The target is a MoaD/ThiS family protein from Aquabacterium sp., one of a group of small sulfur carriers with a ubiquitin-like fold. The site is a helical patch together with a neighboring strand and loop, and the binder is a nanobody.

Target sequence: MKITVRYFAQVRELLGPGEDLHWLADATDVPATVGELRQWLIGRSPQHAQALDASLPLRAACNQLMCSAQEPLPGGAEIAFFPPVTGG

Starting nanobody: EVQLLESGGGLVQAGDSLRLSCAASGRTDSIHRTGWFRQAPGKEREFVAAINWAGSYTYYADSVKGRFTISRDNAKNTVYLQMNSLKPEDTAIYYCAADVSGRGGASYSAEEWDYWGQGTQVTVSS

In silico complex, binder last:
């Protein structure tokens, strides 16, 4: 399963522009939803934990459409994380 | 640059336990997951276990599931492999490995891991 992640604003400043993620066919840690993806990313490094911390009011988009944490992750999806309107 | 140092290997009898340690130094904040591989004489390296940075995901080879437990202490930058109910078939050199490239899921391919320790010998006599 492949997912493209994009980061904007303060998230981008900490983690860069994005990541390409790849789970093998026998992987047991594949996130099922956008919210699970955020939690999976939080566990990768201290920088991810800081940038994507669960207490931050981040927004998400799936294939350029605003979505909730419960949004399913289709293979090949592009998921964006960004702060609300403040941008700066 | 990441350096990994294994310790805790030795000679034990079947049924005994050992705990291996993998101490990381250098750019440890770049490590996304740490794992253990092993290599018996005449065989290729095989995957044993892995853990992500946060410790929220653990992965085990079928041959060790239920007997081995991987854990980590981020304050010490150290990953442990608790090996219980050891069998002669567990005899091998055990290598610690670190992945900084960020691939998800379990990997049996040694080529997907970026940094390696020198290895520690575990010998299990019958």
């Amino acid at each position: 399963m492949k997912i493209t992640v994009r980061y904007f604003a303060q998230v981008r400043e900490l983690l860069g522009p994005g990541e390409d993620l790849h789970w093998l066919a026998d992987a047991t840690d594949v996130p099922a939803t956008v919210g699970e993806l955020r939690q999976w990313l939080i566990g990768r490094s201290p920088q991810h934990a800081q940038a994507l911390d669960a207490s931050l009011p981040l927004r998400a988009a799936c294939n350029q459409l605003m979505c909730s944490a419960q949004e399913p992750l289709p293979g090949g999806a592009e998921i964006a994380f960004f702060p609300p309107v403040t941008g700066g | 640059e990441v350096q990994l140092l294994e310790s805790g290997g030795g000679l034990v009898q079947a049924g005994d336990s050992l705990r291996l340690s993998c101490a990381a130094s250098g750019r440890t904040d770049s490590i996304h997951r740490t794992g253990w591989f092993r290599q018996a004489p005449g065989k290729e390296r095989e995957f044993v276990a892995a853990i992500n940075w946060a410790g929220s995901y653990t992965y085990y080879a079928d041959s060790v599931k239920g007997r081995f437990t991987i854990s980590r202490d981020n304050a010490k930058n150290t990953v442990y492999l608790q090996m219980n109910s050891l069998k002669p078939e567990d005899t091998a050199i055990y290598y610690c490995a670190a992945d900084v490239s960020g691939r998800g899921g379990a990997s049996y391919s040694a080529e997907e891991w970026d940094y390696w320790g020198q290895g520690t010998q575990v010998t299990v006599s019958s």

Residues are numbered sequentially along each chain, not by an antibody scheme. All the structures here are computer models, and every binding outcome is a prediction drawn from them, not a measurement.

At the start, the nanobody's CDR2 loop does much of the work. Its Asn52, Trp53 and Ala54 gather around the target's Gly43, while its Tyr57 and Tyr59 meet the target's Asp29. His32 in CDR1 and Gly102 in CDR3 hydrogen-bond to the target's Arg44, and the nanobody's own Asp29 bonds to the target's Gln47.

Trial 1 is Y57D/G102L, and predicted affinity declines. The binder's Tyr57 had rested against the target's Asp29 and Trp40, and Gly102 had bonded to Arg44 through its backbone. The variant has no reliable modeled placement, so explanations are inferences. Aspartate would bring negative charge up against Asp29, and leucine may crowd a close backbone approach.

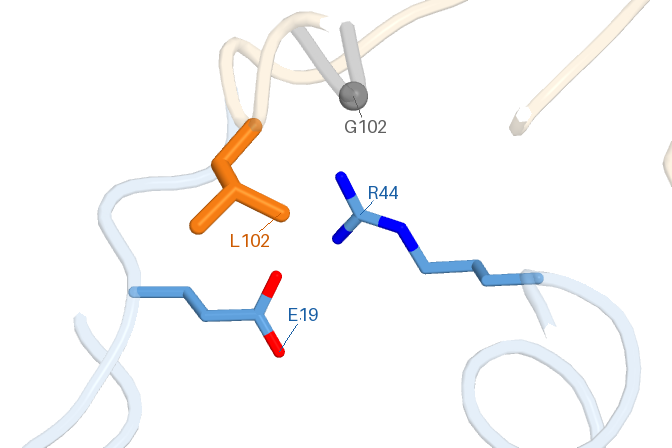
G102L near the target's Glu19 and Arg44, overlaid on the earlier pose, with the old side chain gray, the new one orange and target residues blue. Each close-up shows one of several predicted models, with close polar atoms joined by dashes; the text follows the consensus of the predictions, so the two can differ.

In trial 2, the I31D/N52Q form is predicted to grip the target far less tightly, and its position becomes uncertain. Ile31 in CDR1 had only grazed the target's Arg44, but Asn52 had hydrogen-bonded to the backbone of Gly43. Glutamine offers the same amide on a longer arm, which may overshoot that partner.

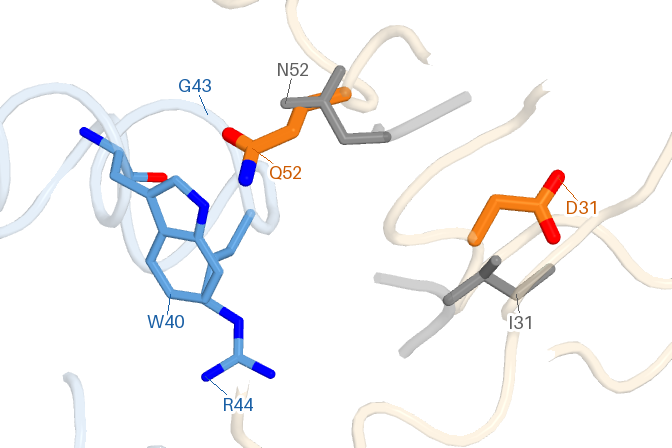
N52Q and I31D with the target's Trp40, Gly43 and Arg44.

With A54Q/R103L in trial 3, predicted binding drops sharply, and no dependable pose emerges. The binder's Ala54 had nestled against the target's Gly43, bonding backbone to backbone, while Arg103 in CDR3 merely brushed Arg44. Glycine lets a partner come very close, and glutamine may be too large for that fit.

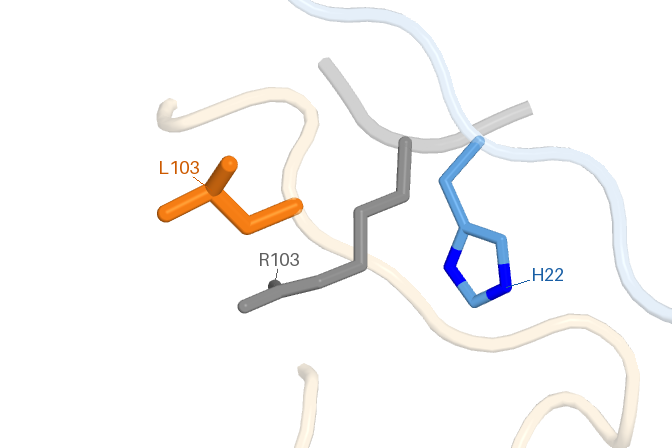
R103L near the target's His22, overlaid on the earlier pose.

Trial 4, H32N/Y108F, is harmful to predicted binding. The binder's His32 had both leaned on the target's Arg44 and hydrogen-bonded to it, whereas Tyr108 in CDR3 hardly reached Asp26. The new arrangement is unclear. Asparagine can still make hydrogen bonds, but it lacks a ring to lay against arginine, which may matter here.

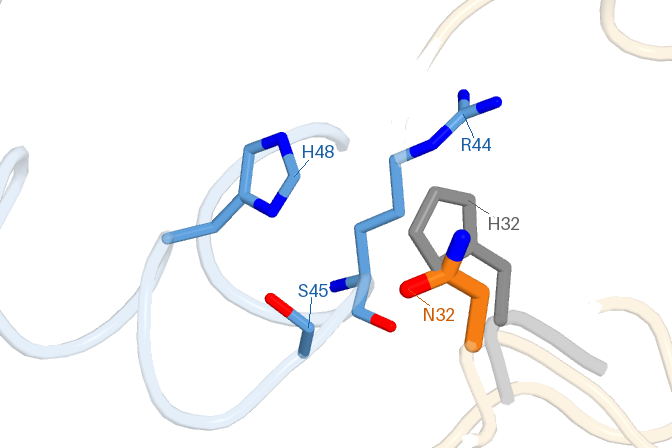
H32N with the target's Arg44, Ser45 and His48.

For R33K/E112D, in trial 5, predicted affinity improves. Both swaps preserve charge, and neither position, in CDR1 and CDR3 respectively, keeps a steady contact with the target before or after. Elsewhere, the binder's His32 gains a hydrogen bond to the backbone of the target's Arg44, and its Gly104 gains a backbone pairing with Leu24. The effect is presumably indirect, perhaps through how the loops settle. Both swaps carry forward into the best design so far.

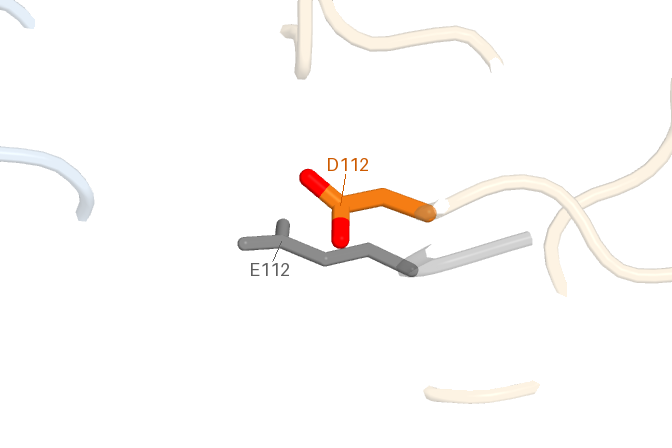
E112D, with no target residue near enough to be drawn.

The G104Y/A106H form in trial 6 is expected to hold the target less tightly than the best design so far. Gly104 in CDR3 had paired with the backbone of the target's His22 and Leu24, and tyrosine lies against those residues instead. His106, like the alanine before it, makes only glancing contact. The binder's Gly105 trades its bond to the target's Asp29 for one to the His22 backbone, and His32 bonds to Arg44 without holding its backbone. The added packing apparently does not repay the disturbed bonding.

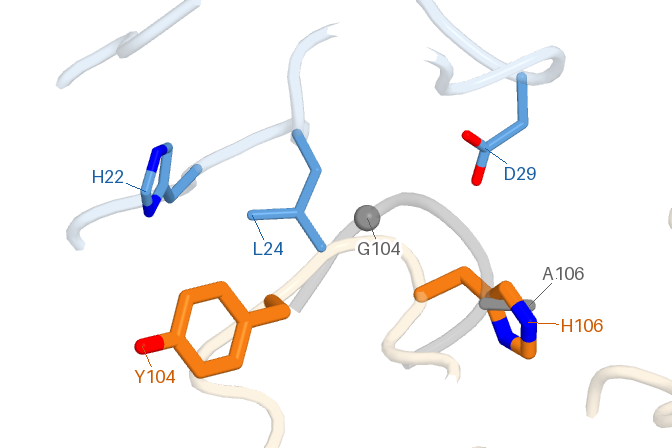
G104Y and A106H with the target's His22, Leu24 and Asp29, the old binder overlaid on the new pose.

Given G102F/G104S in trial 7, predicted binding falls steeply, and the model cannot place the binder with confidence. Both CDR3 glycines had worked through their backbones, Gly102 with the target's Arg44 and Gly104 with His22 and Leu24. Glycine can adopt bends that other residues resist, so either new side chain could distort the loop.

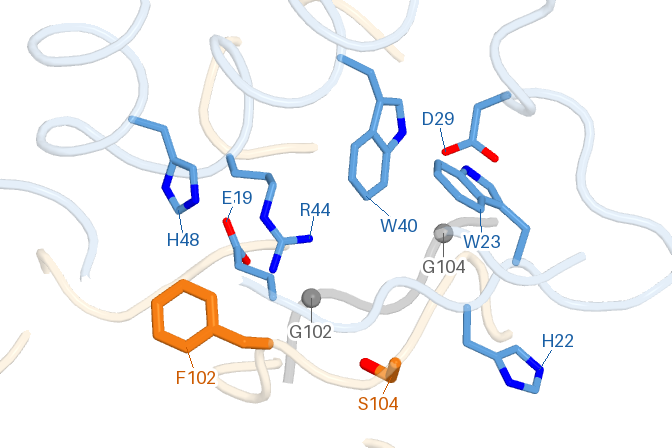
G104S and G102F overlaid on the earlier pose, amid target residues including His22, Trp23 and Arg44.

In trial 8, Y59L/S107G is very damaging to predicted binding and leaves the pose unresolved. The binder's Tyr59 had pressed against the target's Asp29 and hydrogen-bonded to it, while Ser107 only skimmed Leu24. Leucine has no hydroxyl to offer a carboxylate, and an extra glycine may also loosen CDR3.

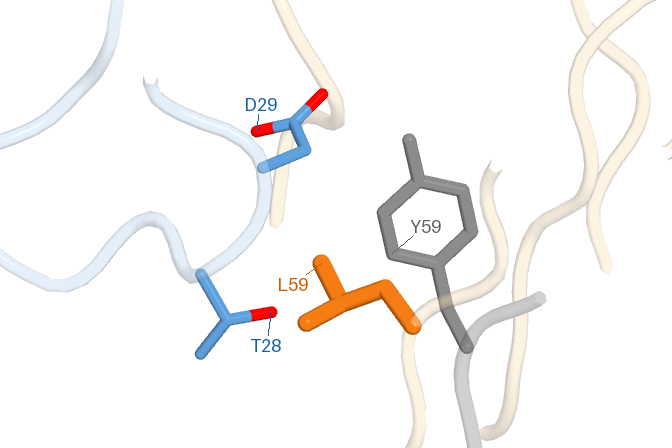
Y59L with the target's Thr28 and Asp29.

Trial 9 brings W53N/G105R, and computed affinity declines greatly. The binder's Trp53 had spread across the target's Gly43, Arg44, Ser45, Pro46 and Ala49, a surface much too broad for asparagine to cover. Gly105 had bonded through its backbone to the target's Asp29. Arginine might seem a natural partner for that acid, but no trustworthy pose appears to support such a pairing.

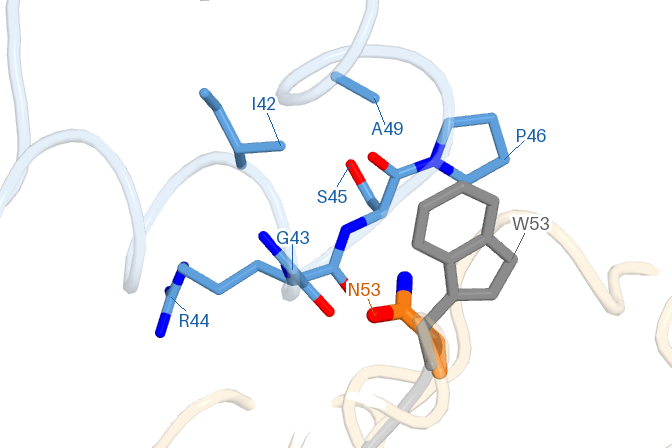
W53N overlaid on the earlier pose, beside the target's Ile42 through Pro46 and Ala49.

The I31L/G104M form in trial 10 has a much weaker predicted grip and no well-defined placement. Leucine is a mild change for the binder's Ile31, at the fringe of the target's Arg44. Methionine seems the likelier problem, since it adds a long side chain where Gly104 had met the backbone of His22 and Leu24.

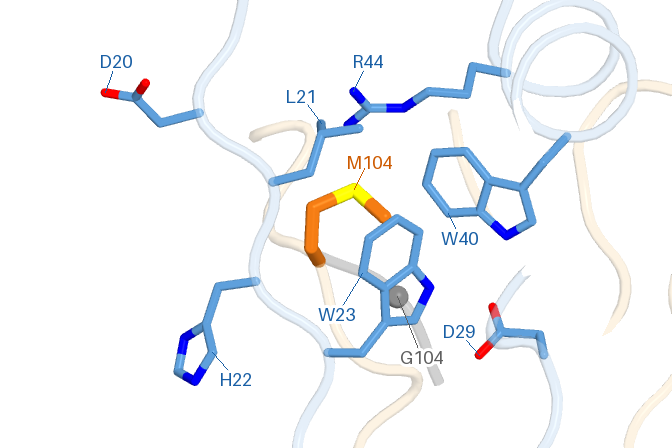
G104M amid target residues including His22, Trp23 and Trp40.

With N52Q/G104F in trial 11, modeled binding drops a long way, and the pose is again in doubt. The swaps alter the binder's links to the target backbone in separate places, Asn52 at Gly43 and Gly104 at His22 and Leu24. Such bonds depend on precise spacing, which a longer amide or a bulky ring could upset.

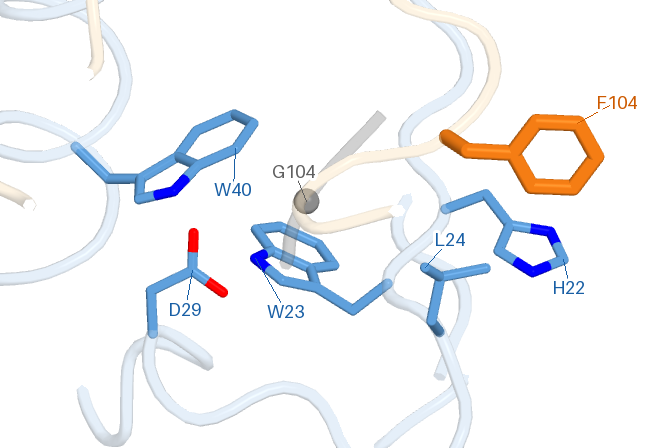
G104F overlaid on the earlier pose, near the target's His22, Trp23 and Leu24.

Trial 12, S56H/G105S, does great harm to predicted binding. His56 in CDR2 stays at the margin of the target's Gly43, as serine did. The binder's Ser105 rests on Trp23 in place of glycine's backbone bond to Asp29. Gly104 also loses its pairing with the target's Leu24, and His32 its bond to the Arg44 backbone. Even a small side chain may be enough to shift this stretch of CDR3.

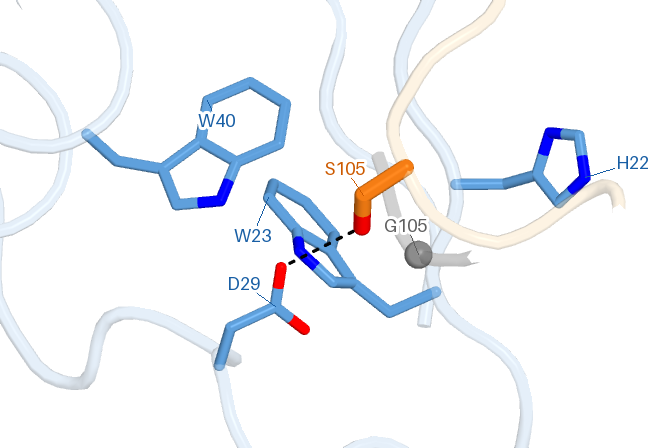
G105S with the target's His22, Trp23, Asp29 and Trp40, the old binder overlaid on the new pose.

For W53Q/Y57M in trial 13, predicted affinity declines steeply, with no convincing pose to inspect. CDR2 gives up both Trp53, which covered the target around Gly43 and Pro46, and Tyr57, which lay on Asp29 and Trp40. Flexible chains are probably poor substitutes for those flat, rigid surfaces.

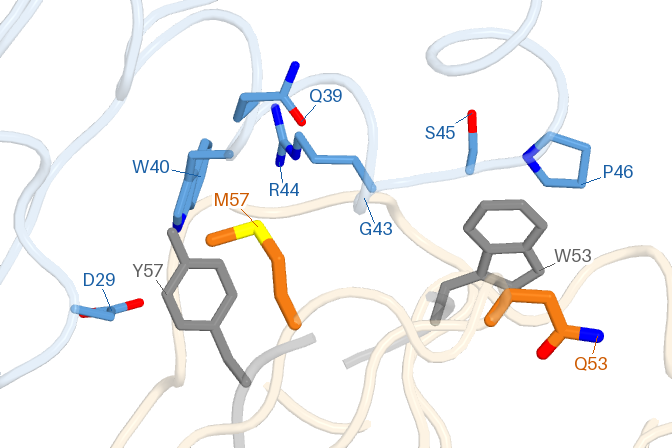
W53Q and Y57M with target residues including Asp29, Trp40, Gly43 and Pro46.

The Y59F/G104S form in trial 14 is predicted to hold on far more weakly. The binder's Phe59 still lies against the target's Asp29 but lacks the hydroxyl to bond with it, and Gly105 loses its bond to that aspartate too. Ser104 bonds to the His22 backbone and touches His22, Trp23 and Trp40, but glycine's backbone pairing with His22 and Leu24 is gone. The new contacts seem a poor exchange for the old.

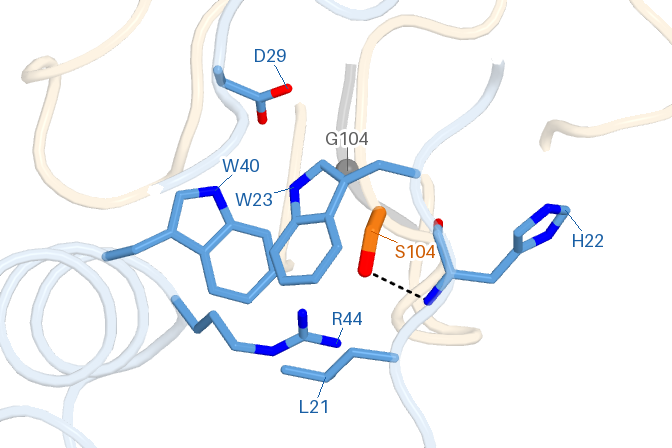
G104S amid target residues including His22, Trp23, Asp29 and Trp40.

Given S56D/S107R in trial 15, predicted binding plunges, and the binder's placement is unreliable. Its Ser56 had only lightly touched the target's Gly43, and its Ser107 had done the same at Leu24. Those faint contacts do not explain the loss, though both swaps add charge and bulk at the rim.

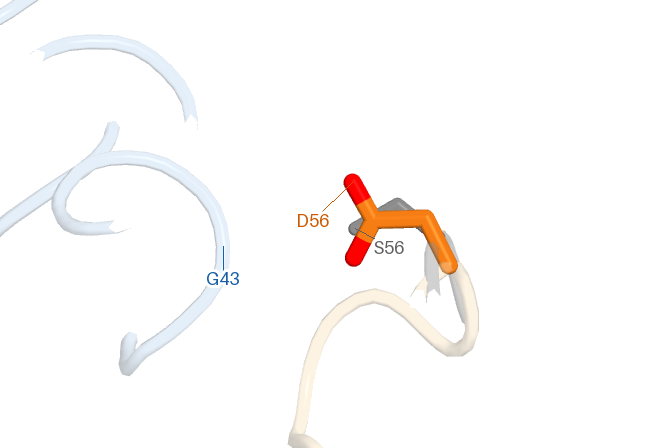
S56D beside the target's Gly43.

In trial 16, A54F/R103H is strongly detrimental to predicted binding, and the model settles on no clear pose. The binder's Arg103 had been lying against the target's His22, and Ala54 had sat tight against Gly43. As with glutamine earlier, phenylalanine at 54 may hold the backbones apart, although position 103 changes on both occasions and could share the blame.

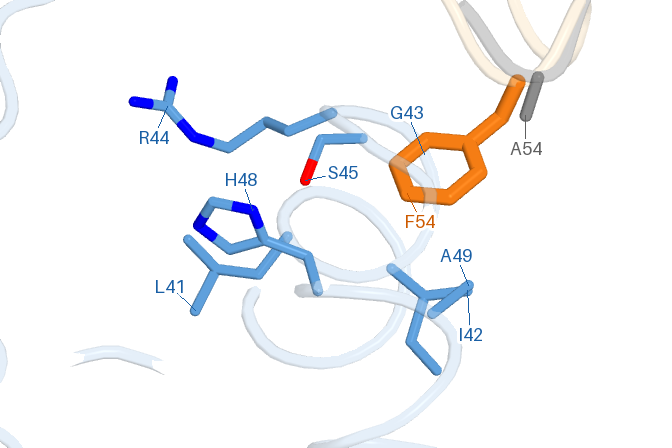
A54F overlaid on the earlier pose, amid target residues including Ile42, Gly43 and Arg44.

For H32F/Y57H, in trial 17, predicted affinity improves. The binder's Phe32 still lies against the target's Arg44, though histidine's bond to that residue's backbone is lost. His57 rests on the target's Asp29 and Trp40, as tyrosine did. Aromatic faces pair well with arginine, and histidine is a plausible neighbor for both an acid and a tryptophan. Both positions keep a ring, unlike in the earlier swaps there, but the contacts do not reveal which change supplies the gain. Both carry forward.

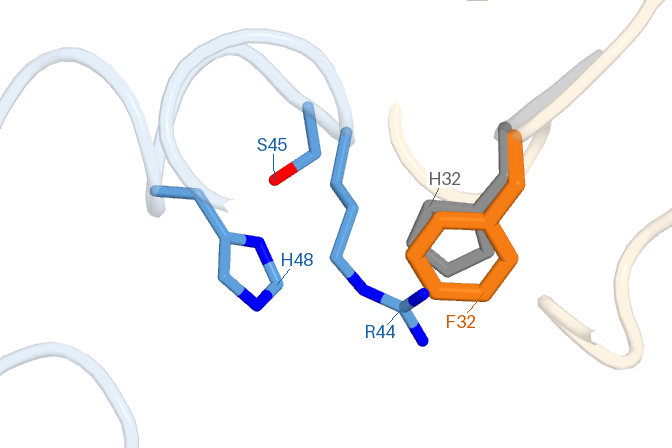
H32F with the target's Arg44, Ser45 and His48.

The best design overall is therefore H32F/R33K/Y57H/E112D. It is predicted to bind far better than the starting nanobody, and its interface is modeled with confidence.

Final nanobody: EVQLLESGGGLVQAGDSLRLSCAASGRTDSIFKTGWFRQAPGKEREFVAAINWAGSHTYYADSVKGRFTISRDNAKNTVYLQMNSLKPEDTAIYYCAADVSGRGGASYSAEDWDYWGQGTQVTVSS

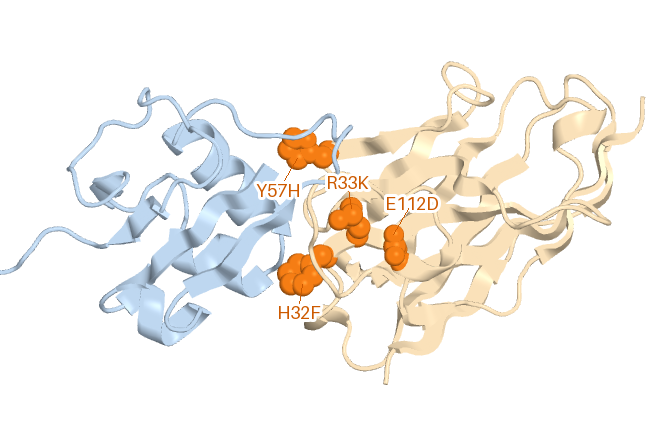
The whole final complex, with the target pale blue, the binder pale orange and the side chains that differ from the start as orange spheres.

So what does this target want? Every trial changes a pair of residues, so lessons about single positions remain inferences. Around the target's Gly43, the predictions favor a close-fitting CDR2, with a short amide at 52, a broad tryptophan at 53 and a small alanine at 54. They favor rings at binder positions 32 and 57, with phenylalanine against the target's Arg44 and histidine against its Asp29 and Trp40. At 59 they favor tyrosine, whose hydroxyl can bond to that same aspartate.

In CDR3, the predictions favor glycine at 102, 104 and 105, where the binder's backbone bonds to the target's Arg44, His22, Leu24 and Asp29, while the binder's Arg103 rests on Leu24. Charge-preserving swaps outside the interface can also help. The changes to avoid are adding side chains to those glycines, enlarging 52 or 54, stripping the interface's aromatic rings, and assuming that lightly touching rim positions have room for bulk or charge.